# Reworking a Minibinder Against a Rhodovulum GNAT-Family Acetyltransferase

The target is an acetyltransferase of the GNAT family from Rhodovulum, possibly one domain of it. The binder is a 69-residue minibinder. Every structure and every outcome below was computed; none was measured in a laboratory.

Target sequence: MEITALFNDGTAGPGAVAVDVGPYEAAFDAMAAEPENHLIVGEMNARIVACCQLIFFSGLSNPGQRRAQVAALRVAPDMVGQGLEQQMIEDAKARARAAGCGLIQITAIREEIVMGMIEGVGFTASGTSYTQRLD

Starting binder sequence: GFEIREFKLGKNLSLIVFFFEGVDEKKLDELYENLAKFINESELSEEERKNYEAILIAIAAAKKALEKQ

Predicted structure:
């Protein structure tokens, strides 16, 4: 059974280790200094089948208006097209609207079926993004 | 159907979990263990690892918050 593709974008491996949560308090202090942040995950059969991050911010392209960014959207390949991502994205839109956002964007969409779902809920393609590592 | 649970983890941070097959008291524990295993077993890029570790930490915080109720 192959359920690991969601988390590695084409790489996978087995193993188990508990992550040390000792610095937990410090990690939340650091995150609290950042823009409003929602980590959104979908769970089925005790695994993560979808995830994304929802961030609210303001920018020059829409002066005085907040924007929402959906980043790192991933859906398990065996779950694509089952409506899970639509439900999560509709919730993200509602949260963005309630937070005063006038625009919501999604980046890094890879699967054609996910692209079709995104368009079906009202997104339109509006440009190209470019990425460069800074290490 | 699905159920949503929201965990406020800090002033500007929350974890939102969609339980697509219902929720019970063990779900967060099972999710934590399975994600931790996945992180340790997978060959992840630095960016991927940071993202999944952030999610894992958020789950741990949510579990701890429930225990303090």
């Amino acid at each position: 059974m192959e359920i690991t593709a969601l988390f590695n974008d084409g790489t996978a491996g087995p193993g188990a280790v508990a992550v040390d949560v000792g610095p937990y308090e410090a990690a939340f202090d650091a995150m609290a200094a950042e823009p409003e942040n929602h980590l959104i995950v979908g769970e089925m059969n005790a695994r993560i089948v979808a995830c994304c991050q929802l961030i609210f911010f303001s920018g020059l392209s829409n002066p005085g208006q907040r924007r929402a960014q959906v980043a790192a959207l991933r859906v398990a390949p065996d779950m694509v097209g089952q409506g899970l991502e639509q439900q999560m994205i509709e919730d993200a839109k509602a949260r963005a609207r309630a937070a005063g956002c006038g625009l919501i964007q999604i980046t890094a969409i890879r699967e054609e079926i996910v692209m079709g779902m995104i368009e079906g809920v009202g997104f339109t393609a509006s440009g190209t993004s470019y990425t460069q590592r800074l290490d | 159907g699905f159920e949503i649970r929201e965990f406020k983890l800090g002033k500007n941070l929350s974890l939102i979990v969609f339980f697509f097959e219902g929720v019970d008291e063990k779900k967060l524990d099972e999710l934590y263990e399975n994600l931790a295993k996945f992180i340790n077993e997978s060959e992840l890029s630095e960016e991927e690892r940071k993202n999944y570790e952030a999610i894992l930490i958020a789950i741990a915080a949510a579990k701890k918050a429930l225990e303090k109720q």

The starting design paired its second strand with a target strand, sharing backbone hydrogen bonds with target Asn37, Leu39, Val41 and Glu43. Binder Phe18 and Phe20 lay over target Met88, and binder Leu13 lay on target Phe28. Two binder helices covered the neighboring surface. At the edges, opposite charges met: binder Glu6 with target Arg95, Lys27 with Glu43, and Glu46 with Arg133.

Each trial replaced two binder residues in the best design so far.

## Trial 1: Ile16His and Lys37Ile

Here's my read on Ile16His with Lys37Ile: probably a large loss in affinity. Ile16, on strand 2, had rested against target His38, Ile40 and Arg95, while Lys37, on helix 1, had no steady partner. With both replaced, the model could not place the binder with confidence. Histidine is more polar than isoleucine and can carry positive charge, which may have suited Ile40 and Arg95 poorly. The best design so far was unchanged.

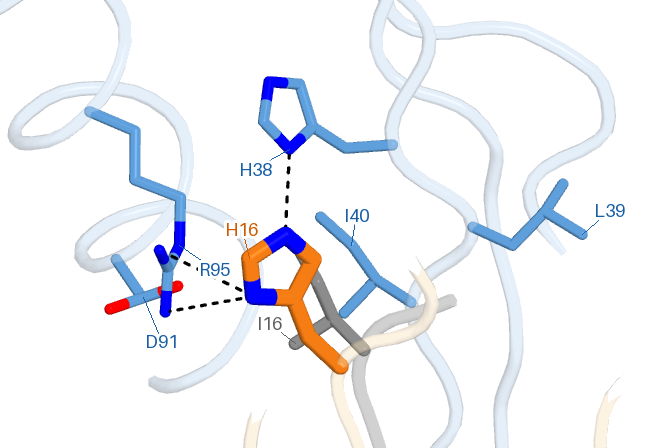
Close-up of Ile16His with target His38, Leu39, Ile40, Asp91 and Arg95; the old side chain is gray, the new one orange and the target blue. In every panel, a dashed line is a polar contact in that particular model; some don't hold up in repeat predictions, and the text doesn't count them.

## Trial 2: Glu21Asp and Glu41Pro

Binding was evaluated for Glu21Asp with Glu41Pro, which was predicted to hurt binding badly. Glu21, in the loop after strand 2, had lain against target Met44; Glu41, on helix 1, had touched nothing steadily. No trustworthy placement emerged for the variant. Proline tends to disrupt helices, so Glu41Pro may have harmed the binder's own fold, though the pair was not separated. The starting design stayed in place.

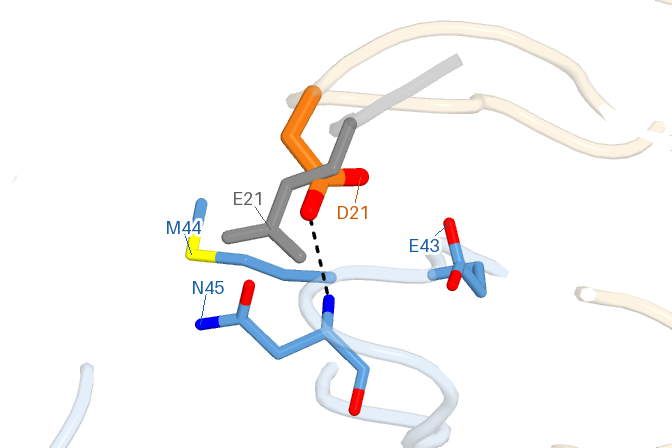
Close-up of Glu21Asp with target Glu43, Met44 and Asn45.

## Trial 3: Phe18Pro and Glu41Trp

When Phe18Pro and Glu41Trp were tested together in the model, they came out far behind the best design so far. Phe18, on strand 2, had covered target Ile40, Met88 and Asp91 and shared backbone hydrogen bonds with Val41 and Glu43. Glu41 had no steady contact. The new complex could not be modelled reliably. Proline lacks the backbone hydrogen that strand pairing uses, a likely handicap here. The pair was not carried forward.

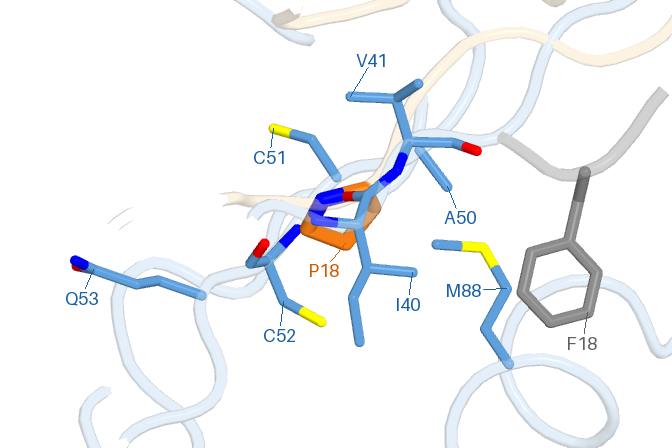
Phe18Pro laid onto the earlier design's pose, with target Ile40, Val41, Ala50, Cys51, Cys52, Gln53 and Met88.

## Trial 4: Leu13Val and Leu35Asn

Record for Leu13Val with Leu35Asn. Predicted outcome: large loss of affinity. Leu13, on strand 2, had nestled against target Phe28, Met31, Asn37 and Leu39, and Leu35, on helix 1, against Ile48. Neither replacement yielded a dependable set of contacts. Valine is smaller than leucine and asparagine is polar, so both probably weakened nonpolar contact. The previous residues were kept.

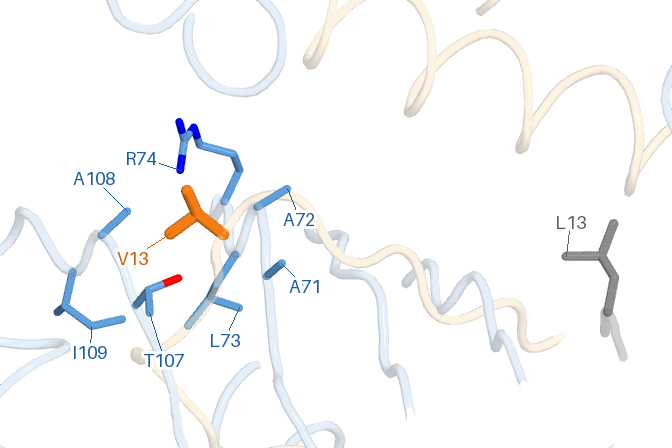
Leu13Val laid onto the earlier design's pose, with target Ala71, Ala72, Leu73, Arg74, Thr107, Ala108 and Ile109.

## Trial 5: Asn12Phe and Tyr52Gly

The affinity of the variant with Asn12Phe and Tyr52Gly probably sank far below the best design so far. Asn12, in a loop, had used its side chain to hydrogen-bond the backbone of target Ala32 and Glu34, and had also paired with Asn37 through its backbone. Tyr52, on helix 2, had no steady target contact. The variant's position remained uncertain. Phenylalanine's side chain cannot hydrogen-bond as asparagine's does, a plausible part of the loss. The starting design remained the reference.

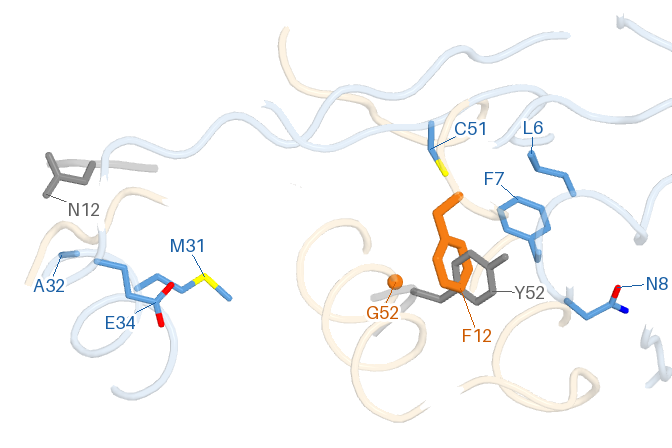
Asn12Phe and Tyr52Gly laid onto the earlier design's pose, with target Leu6, Phe7, Asn8, Met31, Ala32, Glu34 and Cys51.

## Trial 6: Leu15Tyr and Lys37Gln

In the variant with Leu15Tyr and Lys37Gln, recognition of the target was predicted to be much poorer. Leu15, on strand 2, had met target Leu39 and Val41; Lys37 had again contributed no steady contact. The model offered no placement worth trusting. Tyrosine is larger than leucine and brings a polar hydroxyl, which may not have fitted this nonpolar spot. Neither replacement was retained.

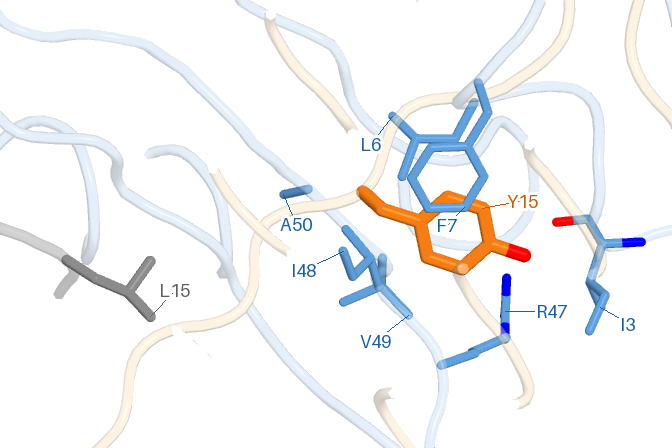
Leu15Tyr laid onto the earlier design's pose, with target Ile3, Leu6, Phe7, Arg47, Ile48, Val49 and Ala50.

## Trial 7: Phe18Val and Phe38Trp

Here's my read on Phe18Val with Phe38Trp: probably a large loss in affinity. Phe18 had the same role as in Trial 3, covering target Ile40, Met88 and Asp91, while Phe38, on helix 1, had no steady partner. The interface could not be resolved with confidence. Valine has far less surface than phenylalanine and probably left Met88 less well covered. The starting design was still the best.

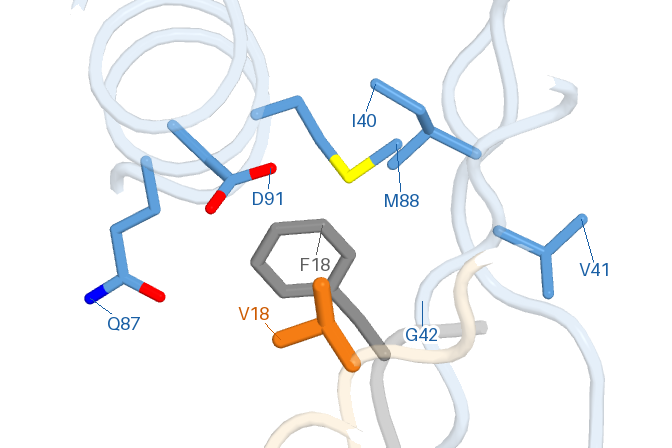
Close-up of Phe18Val with target Ile40, Val41, Gly42, Gln87, Met88 and Asp91.

## Trial 8: Glu30Trp and Asn40Glu

Binding was evaluated for Glu30Trp with Asn40Glu, which was predicted to hurt binding badly. Both residues sat on helix 1 and made only glancing contact, Glu30 with target Ala46 and Asn40 with Pro14. The variant gave no reliable picture of new contacts. Such slight original contacts do not explain so large a drop. The best design so far did not change.

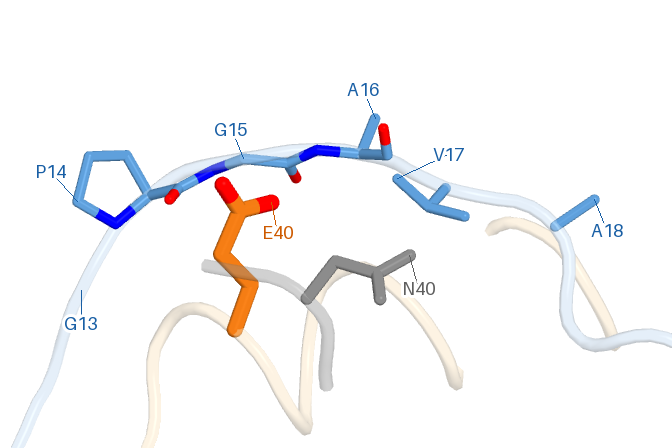
Asn40Glu laid onto the earlier design's pose, with target Gly13, Pro14, Gly15, Ala16, Val17 and Ala18.

## Trial 9: Phe38Trp and Ile55Met

When Phe38Trp and Ile55Met were tested in the model, they came out behind the best design so far, though by less than the earlier losses. Trp38 gained contact with target Arg74. On helix 2, residue 55 moved from Val41 and Cys51 to Cys51 and Cys52, and Tyr52 reached Cys51. The binder shifted, however, and Asn12 lost its side-chain hydrogen bond to the backbone of Ala32. That lost polar anchor may have outweighed the new contacts. The starting design was kept.

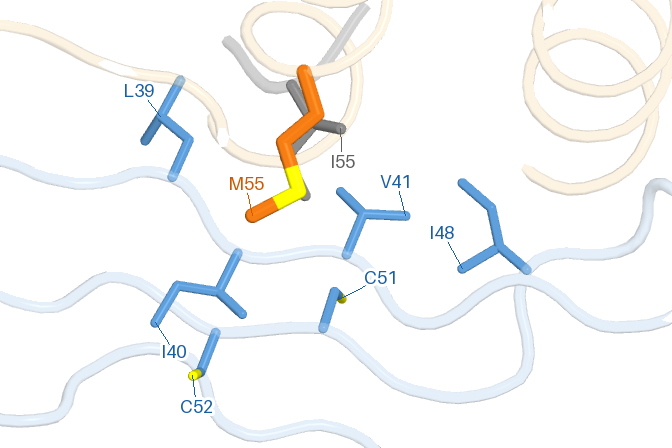
Close-up of Ile55Met with target Leu39, Ile40, Val41, Ile48, Cys51 and Cys52.

## Trial 10: Glu6Arg and Phe20Arg

Record for Glu6Arg with Phe20Arg. Predicted outcome: large loss of affinity. Glu6, on strand 1, had formed a salt bridge with target Arg95. Phe20, in the loop after strand 2, had filled a space lined by Gly42, Met44, Val49, Leu84, Gln87 and Met88. No firm placement was found for the double variant. Arginine at position 6 would put like charges together near Arg95, a probable source of trouble. Both original residues stayed.

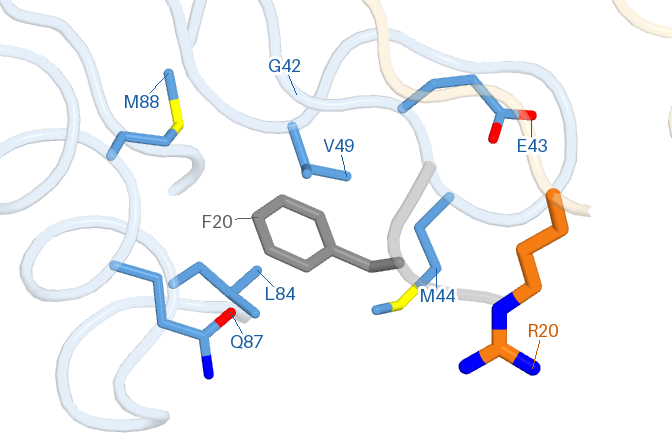
Phe20Arg laid onto the earlier design's pose, with target Gly42, Glu43, Met44, Val49, Leu84, Gln87 and Met88.

## Trial 11: Phe20Glu and Ile55Phe

The affinity of the variant with Phe20Glu and Ile55Phe probably rose above the best design so far. Glu20 gave up most of phenylalanine's broad contact, but touched target Met44 and hydrogen-bonded the backbone of Asn45 through its side chain. Phe55 reached Leu39, Cys51 and Cys52. As the binder shifted, Phe2 moved onto Met44 and Leu84, and Phe18 also met Leu84. Phenylalanine's larger nonpolar surface probably suited the ground around residue 55, but the pair shares the credit. Both replacements were carried forward.

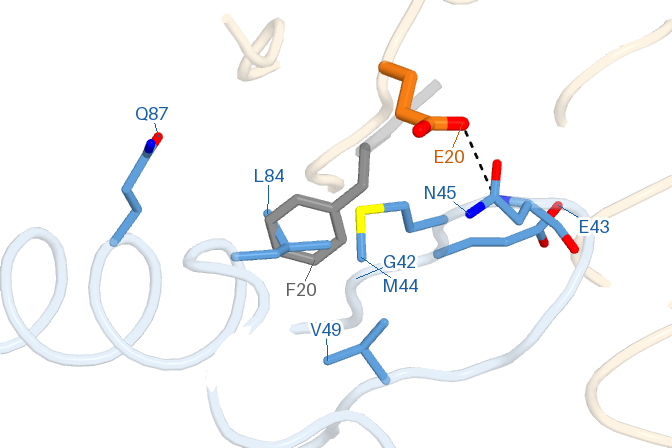
Close-up of Phe20Glu with target Gly42, Glu43, Met44, Asn45, Val49, Leu84 and Gln87.

## Trial 12: Asn34Gln and Tyr52Phe

In the variant with Asn34Gln and Tyr52Phe, recognition of the target was predicted to be poorer. On helix 1, Asn34 had hydrogen-bonded target Glu43 and the backbone of Ala46. Gln34 kept the Ala46 bond and added one to the backbone of Ile48, but lost Glu43. Phe52 touched Cys51 and Arg74, just as Tyr52 had. Glutamine's extra length may have carried its amide past Glu43. The Trial 11 design remained the best.

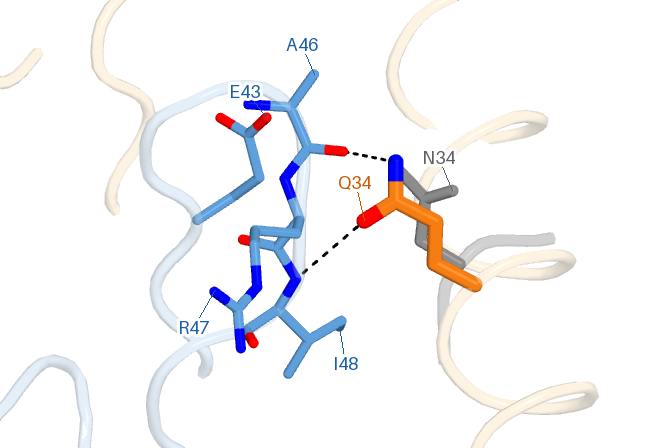
Close-up of Asn34Gln with target Glu43, Ala46, Arg47 and Ile48.

## Trial 13: Ile39Leu and Ala58Leu

Here's my read on Ile39Leu with Ala58Leu: probably a large loss in affinity. Residue 39, on helix 1, had no steady contact before or after. On helix 2, Ala58 had only grazed target Ile3, Phe28 and Leu39, whereas Leu58 pressed on Phe28. Leu13 meanwhile lost Phe28, Met31 and Asn37. The bulkier leucine at 58 may have crowded Leu13 out. The Trial 11 design was kept.

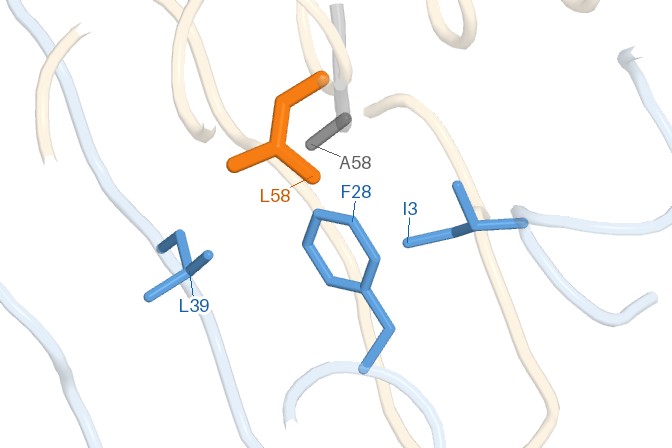
Close-up of Ala58Leu with target Ile3, Phe28 and Leu39.

## Trial 14: Leu15Asn and Leu35Phe

Binding was evaluated for Leu15Asn with Leu35Phe, which was predicted to hurt binding badly. Leu15 had rested on target Leu39; Asn15 merely brushed Ala18. Phe35 kept Ile48 and added Leu39 and Cys51, but within a different overall pose. Polar asparagine was probably a poor substitute for leucine beside Leu39. Neither replacement was carried forward.

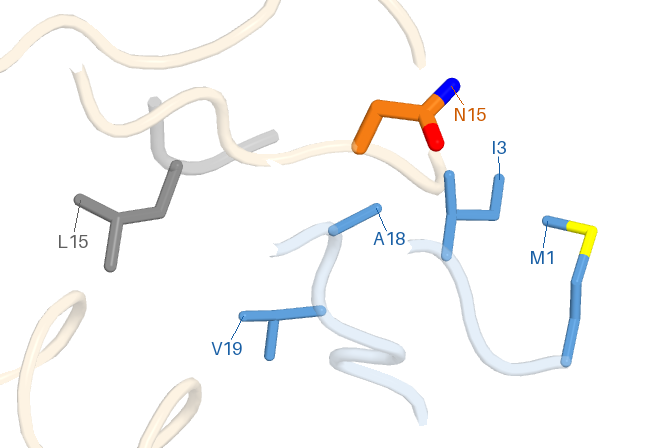
Leu15Asn with the old binder laid onto the new pose, showing target Met1, Ile3, Ala18 and Val19.

## Trial 15: Asp24Pro and Ala58Leu

When Asp24Pro and Ala58Leu were tested in the model, they came out far behind the best design so far. Residue 24, in a loop, touched nothing steadily in either version. Leu58 made fuller contact with target Ile3, Phe28 and Leu39, yet Leu13 lost Phe28 and Ala61 lost Ile3. As in Trial 13, added bulk at 58 may have displaced useful neighbors. Ala58 and Asp24 stayed.

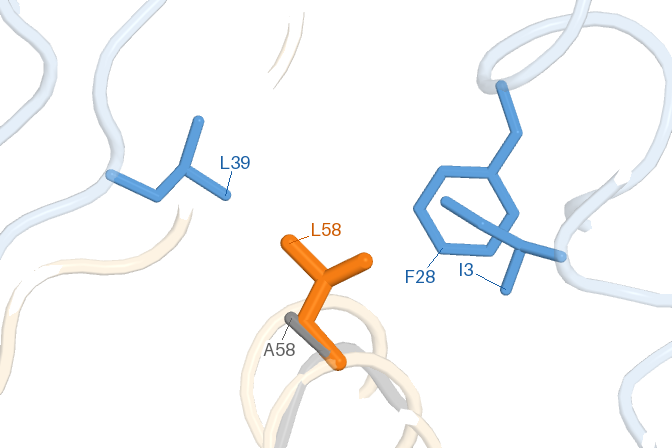
Close-up of Ala58Leu with target Ile3, Phe28 and Leu39.

## Trial 16: Val17Ala and Glu33Lys

Record for Val17Ala with Glu33Lys. Predicted outcome: no real change in affinity. On strand 2, residue 17 grazed target Val41 before and after. On helix 1, Glu33 had brushed Pro14 and Val17, while Lys33 settled against Pro14. Asn34 lost its hydrogen bond to Glu43, but the backbone of Glu20 gained one there. With little contact at either site originally, there was probably little to lose. The Trial 11 design remained the reference.

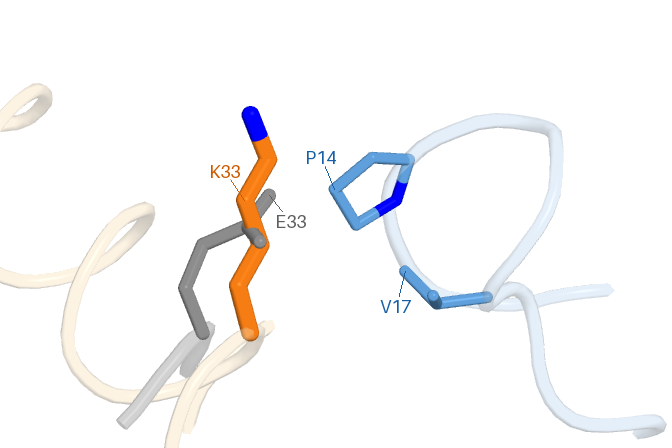
Close-up of Glu33Lys with target Pro14 and Val17.

## Trial 17: Val17Gln and Glu53Ala

The affinity of the variant with Val17Gln and Glu53Ala probably sank far below the best design so far. Gln17 lost even the slight touch on target Val41. On helix 2, Glu53 had lain against Val19 and Tyr24 and hydrogen-bonded Tyr24; Ala53 instead met Phe7 in a different pose. Alanine's side chain cannot hydrogen-bond, so losing the Tyr24 link probably contributed. Both original residues were retained.

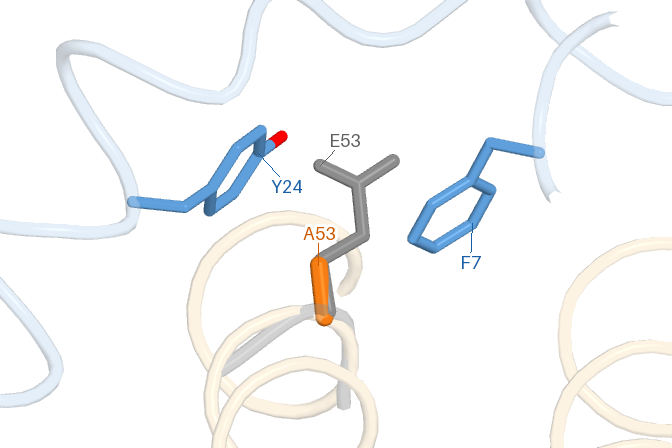
Glu53Ala with the old binder laid onto the new pose, showing target Phe7 and Tyr24.

## Trial 18: Ser14Thr and Ile57Tyr

In the variant with Ser14Thr and Ile57Tyr, recognition of the target was predicted to be much poorer. On strand 2, Thr14 kept its backbone bonds to target Asn37 and Leu39, but its side chain only touched His38, where serine had hydrogen-bonded. On helix 2, Ile57 had met Val19, Val21, Tyr24 and Phe28; Tyr57 exchanged the two valines for Phe7 and Glu25. The binder shifted, and Tyr32 lost its bond to the backbone of Ala12. Tyrosine was probably too large for isoleucine's place. The Trial 11 design still led.

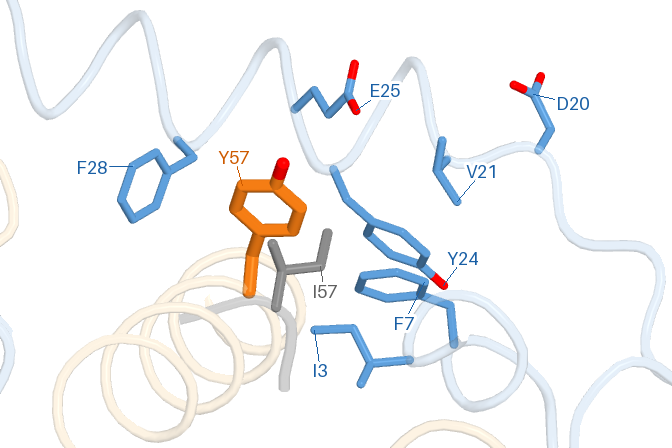
Close-up of Ile57Tyr with target Ile3, Phe7, Asp20, Val21, Tyr24, Glu25 and Phe28.

## Trial 19: Lys27Ala and Tyr52Phe

Here's my read on Lys27Ala with Tyr52Phe: probably a gain in affinity. By this stage Lys27, on helix 1, no longer had a steady target contact, and Ala27 had none either. Phe52 kept tyrosine's contacts with Cys51 and Arg74. Glu30 and Asn34 now lay against Glu43, although Glu30 and Glu43 carry like charges. These contacts do not clearly explain the gain, and Tyr52Phe had been part of a losing pair in Trial 12. Both replacements were carried forward.

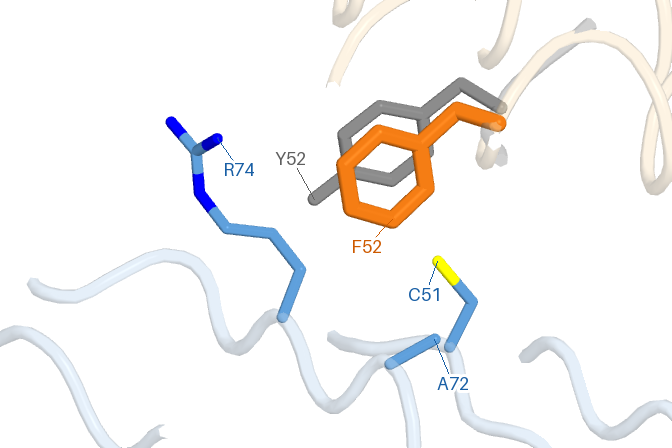
Close-up of Tyr52Phe with target Cys51, Ala72 and Arg74.

## The final design

The best design overall was the Trial 19 variant, carrying Phe20Glu, Lys27Ala, Tyr52Phe and Ile55Phe. Its predicted binding was far better than the starting design's, with a confidently modelled interface.

Final binder sequence: GFEIREFKLGKNLSLIVFFEEGVDEKALDELYENLAKFINESELSEEERKNFEAFLIAIAAAKKALEKQ

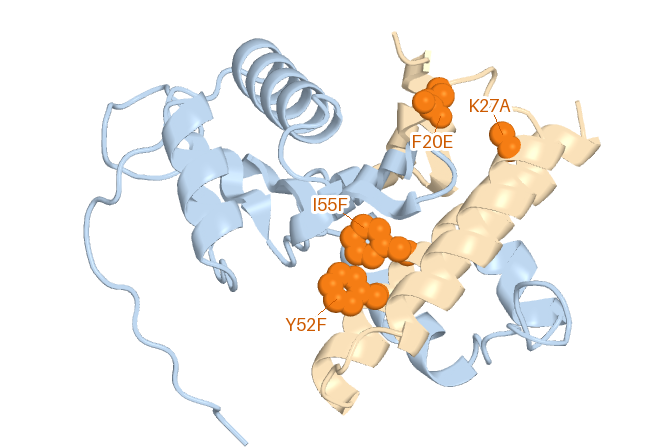
The whole final complex, target pale blue and binder pale orange, with the side chains that differ from the start as orange spheres.

## What this target wants from a binder

The predictions favor a strand that pairs with target residues 37 to 43 and carries well-fitted nonpolar side chains. Phenylalanine at binder position 18 looks valuable over Ile40, Leu84 and Met88: both valine and proline there belonged to heavily losing pairs. Leucine at 15 suits Leu39 better than tyrosine or asparagine appeared to, and leucine at 13 belongs near Phe28.

On helix 2, the predictions lean toward a broad aromatic at position 55, against Leu39, Cys51 and Cys52. Phenylalanine was in a winning pair, methionine in a losing one. Position 58 should stay small, since leucine accompanied a large loss twice. Isoleucine at 57 fits among Val19, Val21, Tyr24 and Phe28.

Polar groups seem to matter where they have a definite partner: Asn12 with the backbone of Ala32 and Glu34, Ser14 with His38, Asn34 with Glu43 and the backbone of Ala46, and Glu53 with Tyr24. Glu6 offers the negative charge that Arg95 calls for. Glutamate at 20 can reach the backbone of Asn45, while arginine there failed only alongside Glu6Arg, so its own effect is unknown.

The predictions advise against extra bulk near Phe28, polar side chains facing Leu39, and positive charge beside Arg95. Because replacements came in pairs, these remain leanings. Even sites without steady contacts, such as 37 and 41, appeared in losing pairs, so a residue that does not touch the target is not automatically free to change.